Side-chain swaps in a minibinder against a four helix bundle protein

The target is a four helix bundle protein from an Acidobacteriota bacterium.

Target sequence: MAAEGKRIKSFEDLFIFREARELAKLVYAFTRQGPAAKDWGFVDQIRRSAVSVLSNIAEGFDRQSRPEFIRALFIARGSCAEVRAQLLVVLDQKYLPAKDHEEMSARCRRLSAGIYNLIRHLRRPISAKITNA

Starting binder sequence: GFTAEELEELEDLADAFMDAMNFGDDKEAIKKAAKPILEFLEKNKDKVSAKELKKIKKKYDDDDMKGVFDLLIPFIEEEEEEAAQ

Predicted complex (target, then binder):
Amino acid sequence: MAAEGKRIKSFEDLFIFREARELAKLVYAFTRQGPAAKDWGFVDQIRRSAVSVLSNIAEGFDRQSRPEFIRALFIARGSCAEVRAQLLVVLDQKYLPAKDHEEMSARCRRLSAGIYNLIRHLRRPISAKITNA
Amino acid sequence: GFTAEELEELEDLADAFMDAMNFGDDKEAIKKAAKPILEFLEKNKDKVSAKELKKIKKKYDDDDMKGVFDLLIPFIEEEEEEAAQ
Repeated sequence: MAAEGKRIKSFEDLFIFREARELAKLVYAFTRQGPAAKDWGFVDQIRRSAVSVLSNIAEGFDRQSRPEFIRALFIARGSCAEVRAQLLVVLDQKYLPAKDHEEMSARCRRLSAGIYNLIRHLRRPISAKITNA
Repeated sequence: GFTAEELEELEDLADAFMDAMNFGDDKEAIKKAAKPILEFLEKNKDKVSAKELKKIKKKYDDDDMKGVFDLLIPFIEEEEEEAAQ
């Protein structure tokens, strides 16, 4: 990653990490107080899923191995999908005002798309460069 | 719809935009990377919703690059959660 001449400093500088960190902050914020706070089993599950996203991005980045990073990004995207699914519970139970729910849902979609795009970037030259026909 | 060549061009432009989002902190660099996407969509406006193109242009003009990316997701990714929200 860093050897490619881009402005790469640490996983903290990645857009997808910043988005995952913000998602976790928002999840902790709305589950600490308000309608969701007493739903302890749900709170535990969504917090673990949100933290898992950023944790897997960070772990994969620091391995400095393209295949290992890709594997970790798929895992992070799976955890993001868990949060997206759990946000449907948030919607159904009215745990967030509609505007705040929309914001969190947009973050999850952006994060999932961003993770997938980075996976595509990391894989990009392999198939398109092979012309053994 | 977009031809295979147009889809490839759009994907290349989106990758450059995403690289700027992921690896750069400079708002001007990110906006500069988004501009070719807007030009591409304008050249191909017969193939995109006029309403969606107008929204994308407004987000760009307002320096809302996260908003630009959000509106590009249907063109960039095959994510079904867009349809399920």

The structures and outcomes described here all come from computational prediction of the binding interface, not from measurement.

Step 1. Met18Leu + Asp70Lys is predicted to weaken binding. In the starting binder, Met18 on helix 1 lies against the target's Phe15, Gly114 and Asn117, while Asp70 on helix 4 forms a salt bridge with target Arg110. The variant cannot be placed reliably, so there are no new contacts to inspect. A lysine facing an arginine is an obvious suspect, but the branched leucine could also fit poorly. The starting design remains the running best.

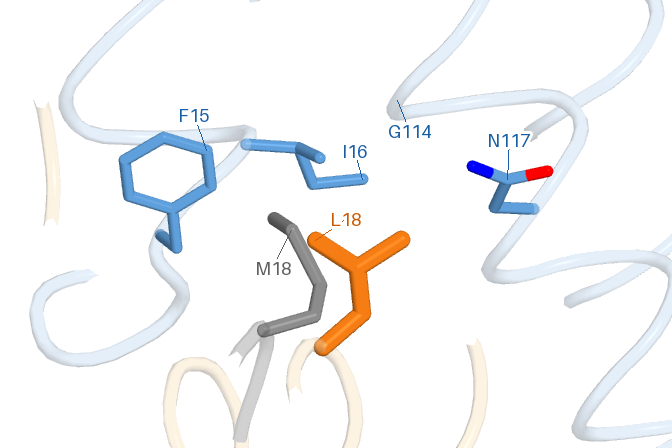
Met18Leu beside target Phe15, Gly114 and Asn117, with the old side chain in gray, the new one in orange and target residues in blue. Only one of the repeated predictions is pictured each time, with dashes for its possible hydrogen bonds; the text goes by what most predictions agree on, which may be fewer bonds.

Step 2. Lys66Thr + Ile73Val + Glu79Gln is probably indistinguishable from the running best in modelled binding. On helix 4, Lys66 gives up target Phe15 and a salt bridge to Glu19, but also escapes the like charge of Arg107; the threonine touches Arg110 instead. Those effects may cancel. Shortening binder residue 73 moves its contact from target Arg110 to Ala113, and residue 79 makes no lasting contact either way. None of the swaps is kept.

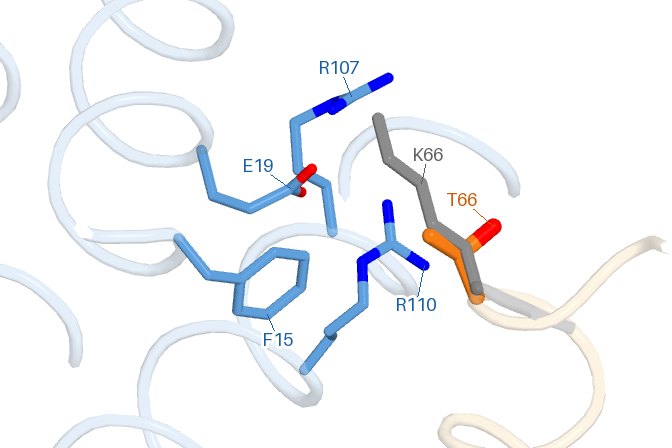
Lys66Thr among target Phe15, Glu19, Arg107 and Arg110.

Step 3. For Asp15Ala + Ile73Val + Glu81Tyr, predicted binding is much higher. On helix 1, Asp15 had a hydrogen bond to target Asn117 and salt bridges to Arg120 and Arg124; the alanine simply rests against Arg120 and His121. The binder shifts, its Val73 meets both Arg110 and Ala113 of the target, and its Phe23 reaches target Phe61. Binder residue 81 stays clear. Better seating may outweigh the lost salt bridges, though no swap is isolated. All three go into the new running best.

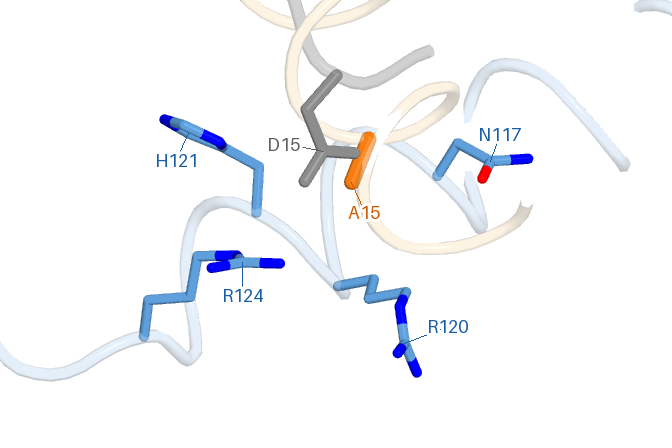
Asp15Ala with target Asn117, Arg120, His121 and Arg124.

Step 4. The computed effect of Asp19Leu + Met21Ala on target engagement is a large reduction. In helix 1 of the running best, Asp19 leans on target His121 and Met21 covers target Phe15. The variant yields no trustworthy arrangement. Alanine would leave that aromatic ring less covered, and leucine may crowd the histidine, but I cannot separate the two. Both are dropped.

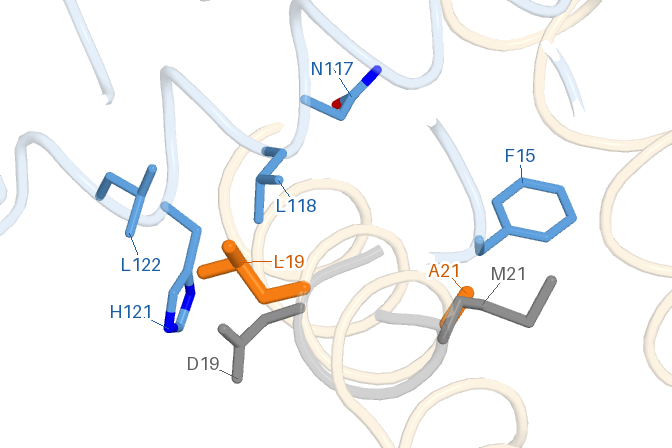
Asp19Leu + Met21Ala laid onto the earlier design's pose, near target Phe15, Leu118 and His121.

Step 5. Glu8Pro + Lys66Arg + Asp70Leu severely compromises predicted affinity. The binder's Glu8 only grazed target Arg120, but Lys66 and Asp70 made salt bridges to target Glu19 and Arg110. Proline tends to disrupt a helix, arginine keeps a positive charge near Arg110, and leucine offers no polar group. Any of these could matter, and the model settles on no definite complex. The running best stands.

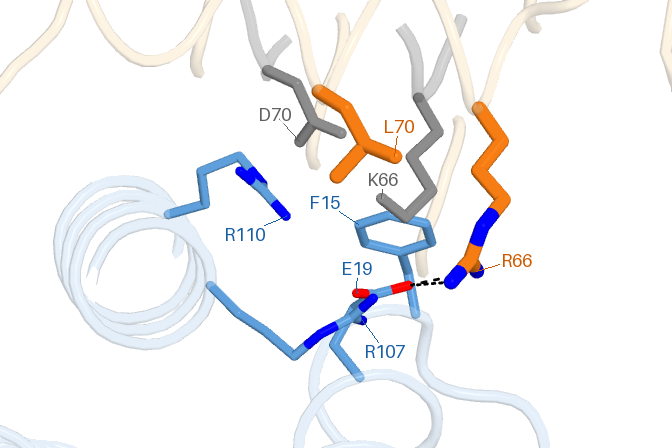
Lys66Arg + Asp70Leu with target Phe15, Glu19, Arg107 and Arg110.

Step 6. Asn22Gln + Lys66Trp + Phe69Met is expected to weaken binding greatly. Near the end of helix 1, Asn22 hydrogen bonds to the backbone of target Phe15 and Ile16, a geometry that glutamine's extra carbon could spoil. Tryptophan cannot reproduce Lys66's salt bridge to target Glu19, and methionine removes the flat ring lying over target Ala113 and Gly114. With no dependable model of the complex, these remain inferences. The swaps are discarded.

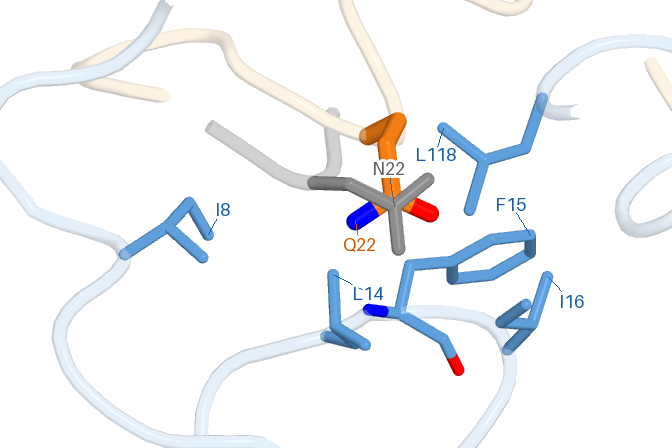
Asn22Gln near target Leu14, Phe15, Ile16 and Leu118.

Step 7. Glu11Ser + Ala16Tyr + Asn22Tyr is probably far looser than the running best, by prediction. On helix 1, Ser11 loses the glutamate's hydrogen bond to target Tyr116 and its salt bridge to Arg120, while Tyr16 finds no steady partner. Binder Tyr22 touches target Ile8, Leu14 and Phe15 but lacks the backbone hydrogen bonds, and its neighbor Phe23 lets go of target Leu14 and Phe61. The added greasy surface seems a poor trade, and nothing is kept.

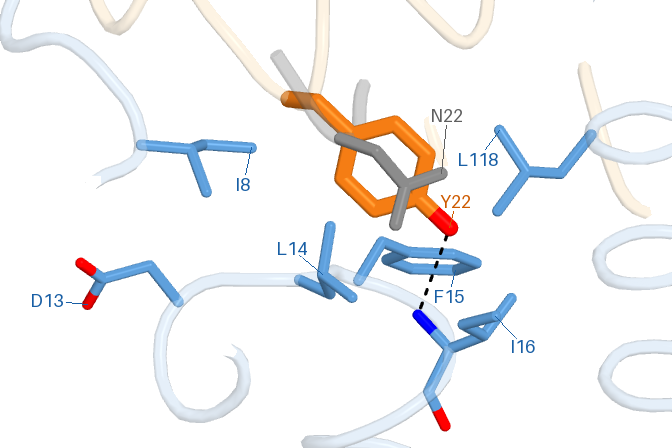
Asn22Tyr with target Ile8, Leu14, Phe15 and Ile16.

Step 8. For Ala15Tyr + Phe69Tyr, modelled binding is lower. Both new binder residues make hydrogen bonds, Tyr15 to target Arg120 and Tyr69 to the backbone of target Arg110 and Gly114. But the binder moves, and its Met18 comes away from target Phe15 and Gly114 while its Glu11 no longer rests on Arg120. Accommodating the tyrosines may cost more than their new bonds return. The running best is unchanged.

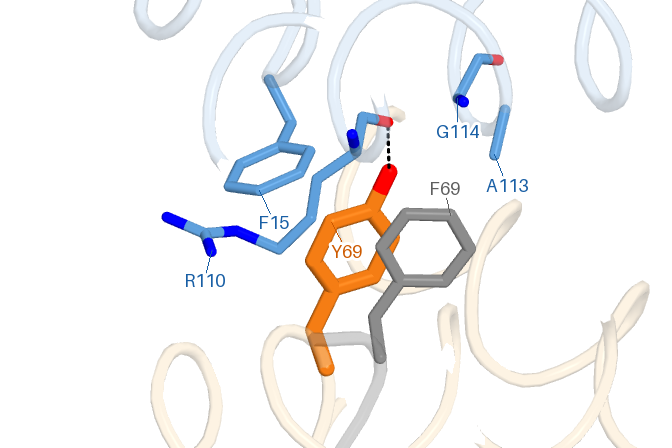
Phe69Tyr against target Phe15, Arg110, Ala113 and Gly114.

Step 9. The predicted effect of Ala15Arg on target engagement is an improvement. This is surprising, since the new arginine lies along target Arg120, a like charge. Nearby, binder Asp19 gains a hydrogen bond to target Asn117 and a salt bridge to Arg124, and binder Phe23 reaches His121, although Glu11, Asp12 and Met18 on the binder each lose contact. The swap stands alone and earns the credit, but the contacts do not clearly explain why. It is carried forward.

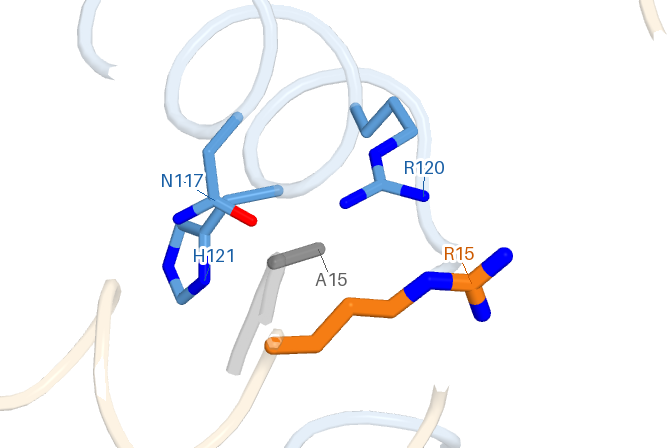
Ala15Arg beside target Asn117, Arg120 and His121.

Step 10. Glu11Met + Asp19Gly + Gly24Ser greatly boosts predicted affinity. The new side chains do little directly: Met11 brushes target Arg120, where the glutamate had lost its hold, and Ser24, in the loop after helix 1, skims target Lys6 and Ile8. Gly19 gives up the aspartate's bonds to target Asn117 and Arg124. However, the binder backbone at Ala14 and Arg15 now hydrogen bonds to target Asn117 and His121, respectively. Removing a side chain may let helix 1 settle closer, though the swaps share the credit. This becomes the running best.

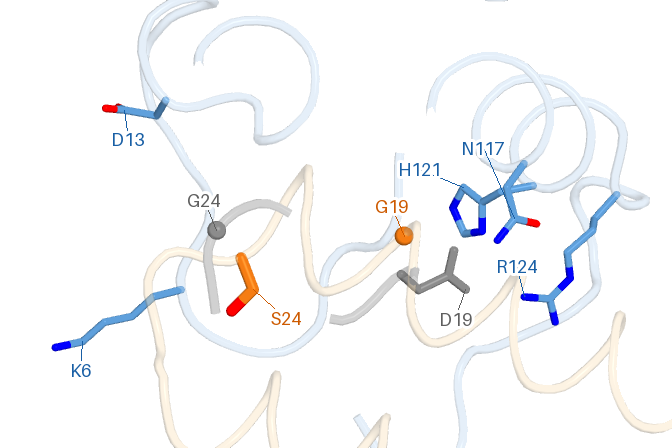
Asp19Gly + Gly24Ser with target Lys6, Asn117, His121 and Arg124.

Step 11. Ala16Tyr + Asp25Glu + Glu80Tyr is computed to weaken binding sharply. The binder adopts a different pose. On helix 5, Glu80 had paired with target Arg77 and touched Tyr116; the tyrosine instead sits among target Ile8, Ser10, Asp13, Leu14 and Phe61. The binder's loop residue 25 loses target Lys6, and its Tyr16 again goes unused. The tyrosine's new contacts belong to a relocated binder and do not appear to make up for the old fit. All three are dropped.

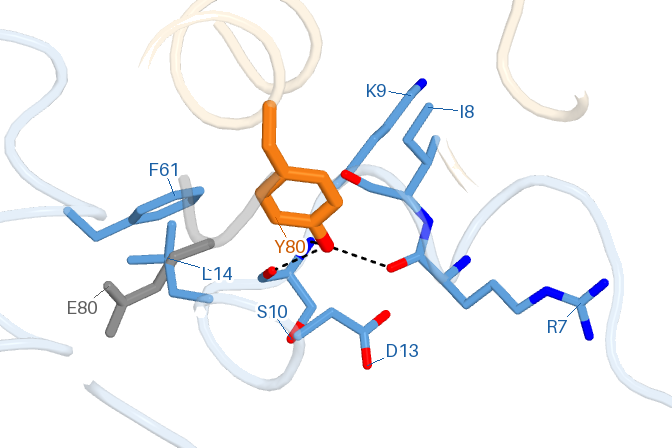
Glu80Tyr near target Ile8, Ser10, Leu14 and Phe61, with the old binder laid onto the new pose.

Step 12. Asn22Trp + Ser24Ile + Phe69Leu is probably much looser than the running best in the model. Binder Trp22 still touches target Phe15 and gains a backbone hydrogen bond with Arg18, but the asparagine's bonds to Phe15 and Ile16 are gone. So are the backbone bonds from binder residues 14 and 15. Binder Leu69 trades target Gly114 for Arg110, and Ile24 scarcely reaches target Lys6. A bulky ring at 22 may unseat helix 1. The running best holds.

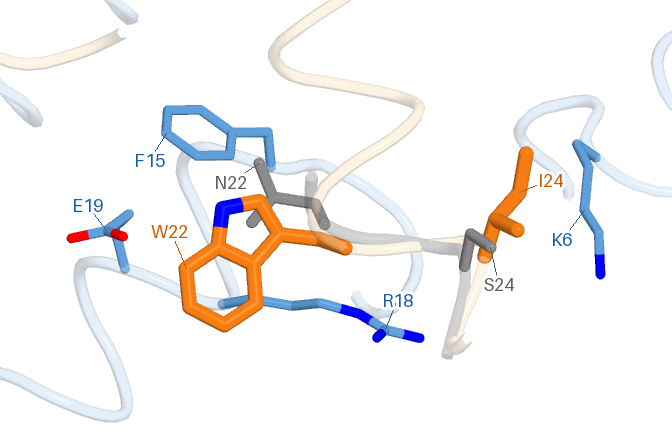
Asn22Trp + Ser24Ile near target Lys6, Phe15 and Arg18, with the old binder laid onto the new pose.

Step 13. For Arg15Ala + Asp70Tyr, expected binding is higher. Restoring the binder's alanine removes a positive charge beside target Arg120 and Arg124 while keeping contact with Arg120 and His121. Binder Tyr70 forfeits the salt bridge to target Arg110 but still lies against it, and reaches Glu19 with a hydrogen bond. Binder Met11 now meets target Tyr116 and Arg120, and Asp12 pairs with Arg120. Since arginine beat alanine in step 9, either the tyrosine drives this gain or the surroundings have changed the preference at 15. Both swaps are carried forward.

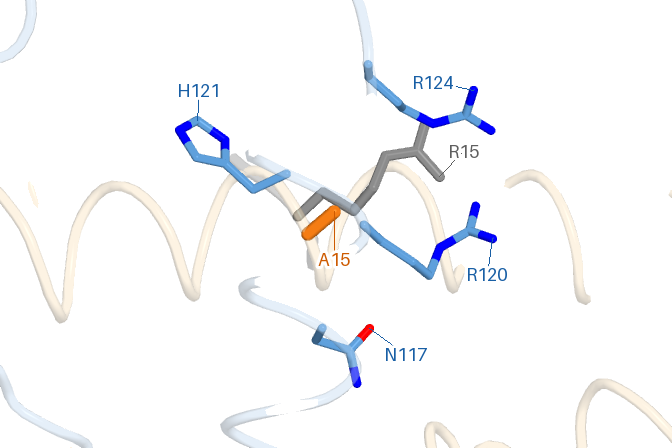
Arg15Ala with target Asn117, Arg120, His121 and Arg124.

Step 14. The modelled effect of Lys66Val + Phe69Thr + Val73Tyr on target engagement is a reduction. All three lie on helix 4. Val66 keeps target Phe15 but loses the Glu19 salt bridge, and Thr69 keeps Phe15 but no longer spans to Arg110 and Gly114. Tyr73 adds target Arg109, yet farther along, binder Ile76 and Glu78 lose their bonds to target Asn117 and Arg77. Redistributing bulk this way may disturb how the helix sits. The swaps are not kept.

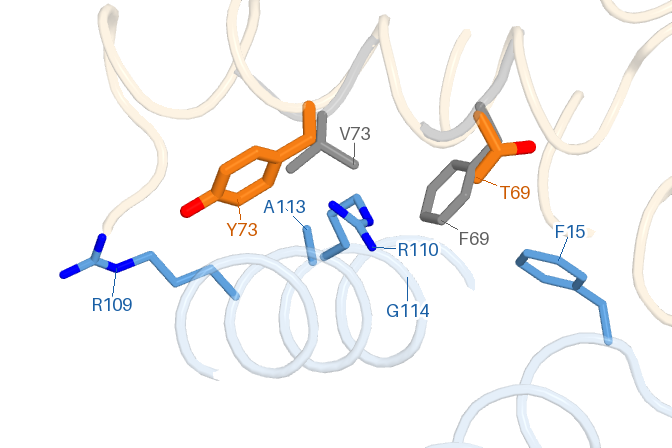
Val73Tyr + Phe69Thr over target Phe15, Arg109, Arg110, Ala113 and Gly114.

Step 15. Asn22Tyr, by itself, badly compromises predicted affinity. The tyrosine forfeits the hydrogen bonds to the backbone of target Phe15 and Ile16 and enters the hydrophobic patch of target Leu14, Phe61, Phe69 and Leu118. The binder's Phe23 loses target Phe69, Leu118 and Leu122, so the new ring seems to displace one already doing that job. This isolated swap fits the losses in steps 6, 7 and 12, and the asparagine stays.

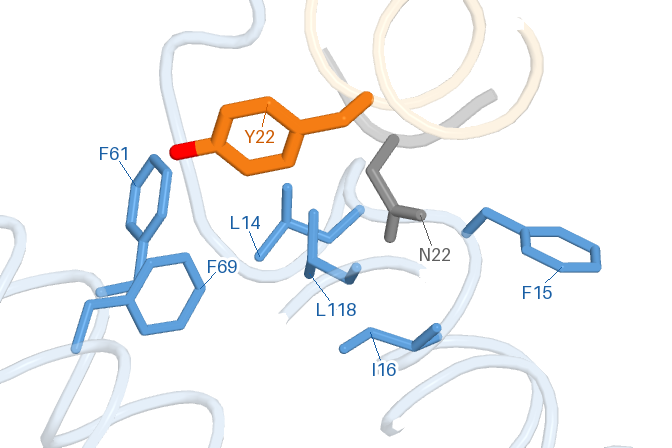
Asn22Tyr among target Leu14, Phe15, Ile16, Phe61, Phe69 and Leu118.

Step 16. Ala15Thr + Met18Leu + Met21Tyr is predicted to weaken binding substantially. Binder Leu18 and Tyr21 touch the same target residues as the methionines did, and Thr15 even adds hydrogen bonds to target Asn117 and Arg120. Binder Met11 does slip off target Tyr116 and Arg120, and Asn22 rests less on target Phe15, but the contacts hardly account for so large a drop. Flexible methionines may simply fit better. The running best is retained.

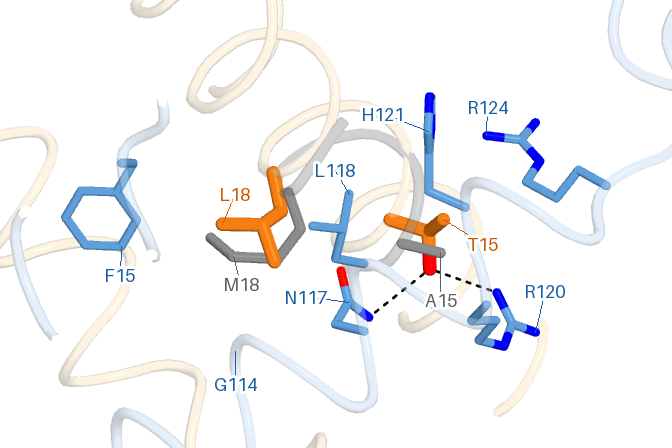
Met18Leu + Ala15Thr with target Phe15, Gly114, Asn117, Arg120 and His121.

Step 17. Met11Tyr is probably indistinguishable from the running best in computed binding. The tyrosine lies against target Tyr116 and Arg120 just as the methionine does, suggesting that this spot on helix 1 accepts either a flexible chain or a ring. The methionine stays.

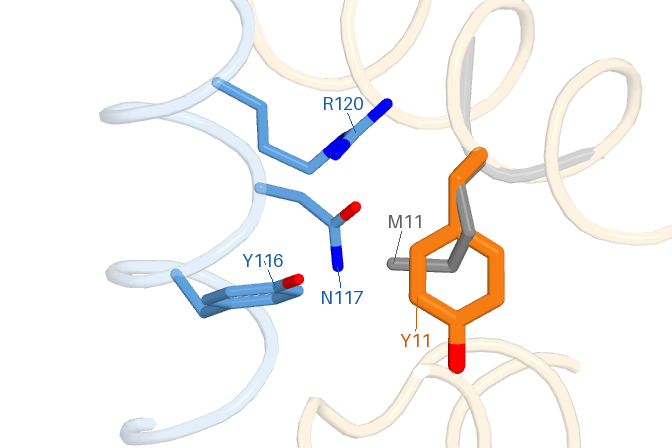
Met11Tyr beside target Tyr116, Asn117 and Arg120.

The overall best is the design from step 13, which carries Glu11Met + Asp15Ala + Asp19Gly + Gly24Ser + Asp70Tyr + Ile73Val + Glu81Tyr. It is predicted to bind far better than the start, with a confidently modelled interface.

Final binder sequence: GFTAEELEELMDLAAAFMGAMNFSDDKEAIKKAAKPILEFLEKNKDKVSAKELKKIKKKYDDDDMKGVFYLLVPFIEEEEYEAAQ

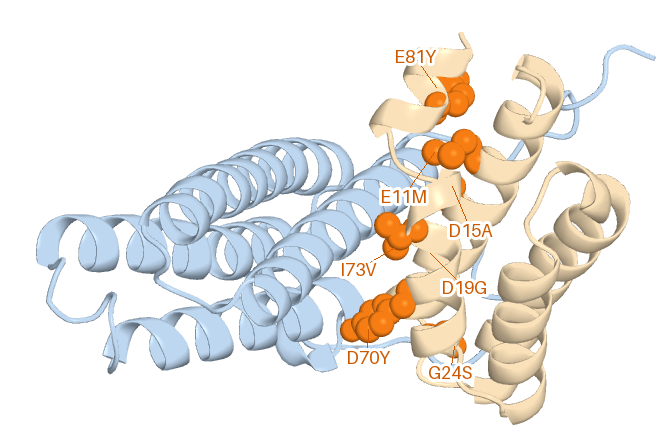
The whole final complex, with the target in pale blue, the binder in pale orange and side chains that differ from the start as orange spheres.

For this target, the predictions favor a snug, largely nonpolar center with a precise polar anchor. The anchor is binder Asn22, bonded to the backbone of target Phe15 and Ile16. Beside it, binder Phe23 fills the patch around target Leu14, Phe69, Leu118 and Leu122. Binder Met18, Met21 and Phe69 surround target Phe15, with Met18 and Phe69 also covering Gly114. Every variant that changed one of these three fared worse, though always alongside other swaps.

Along target Arg120 and His121, the favored binder has methionine or tyrosine at 11, glycine at 19 and alanine at 15. Position 15 follows no simple size or charge rule, since arginine also did well. On helix 4, the predictions favor valine at 73 and a tyrosine at 70 that reaches both Glu19 and Arg110 of the target. Charge pairs line the rim: binder Glu8 and Asp12 with target Arg120 and Arg124, binder Glu77 and Glu78 with target Arg109 and Arg77, and the more negotiable binder Lys66 with target Glu19.

Above all, the predictions argue against enlarging binder residue 22. Designs with lysine or leucine at 70, leucine at 19 or tyrosine at 16 also fared poorly, though none of those swaps was tested alone. Nor should every aspartate be kept just because the target is rich in arginine: in these models, an individual salt bridge or hydrogen bond seems to matter less than how well the helices sit.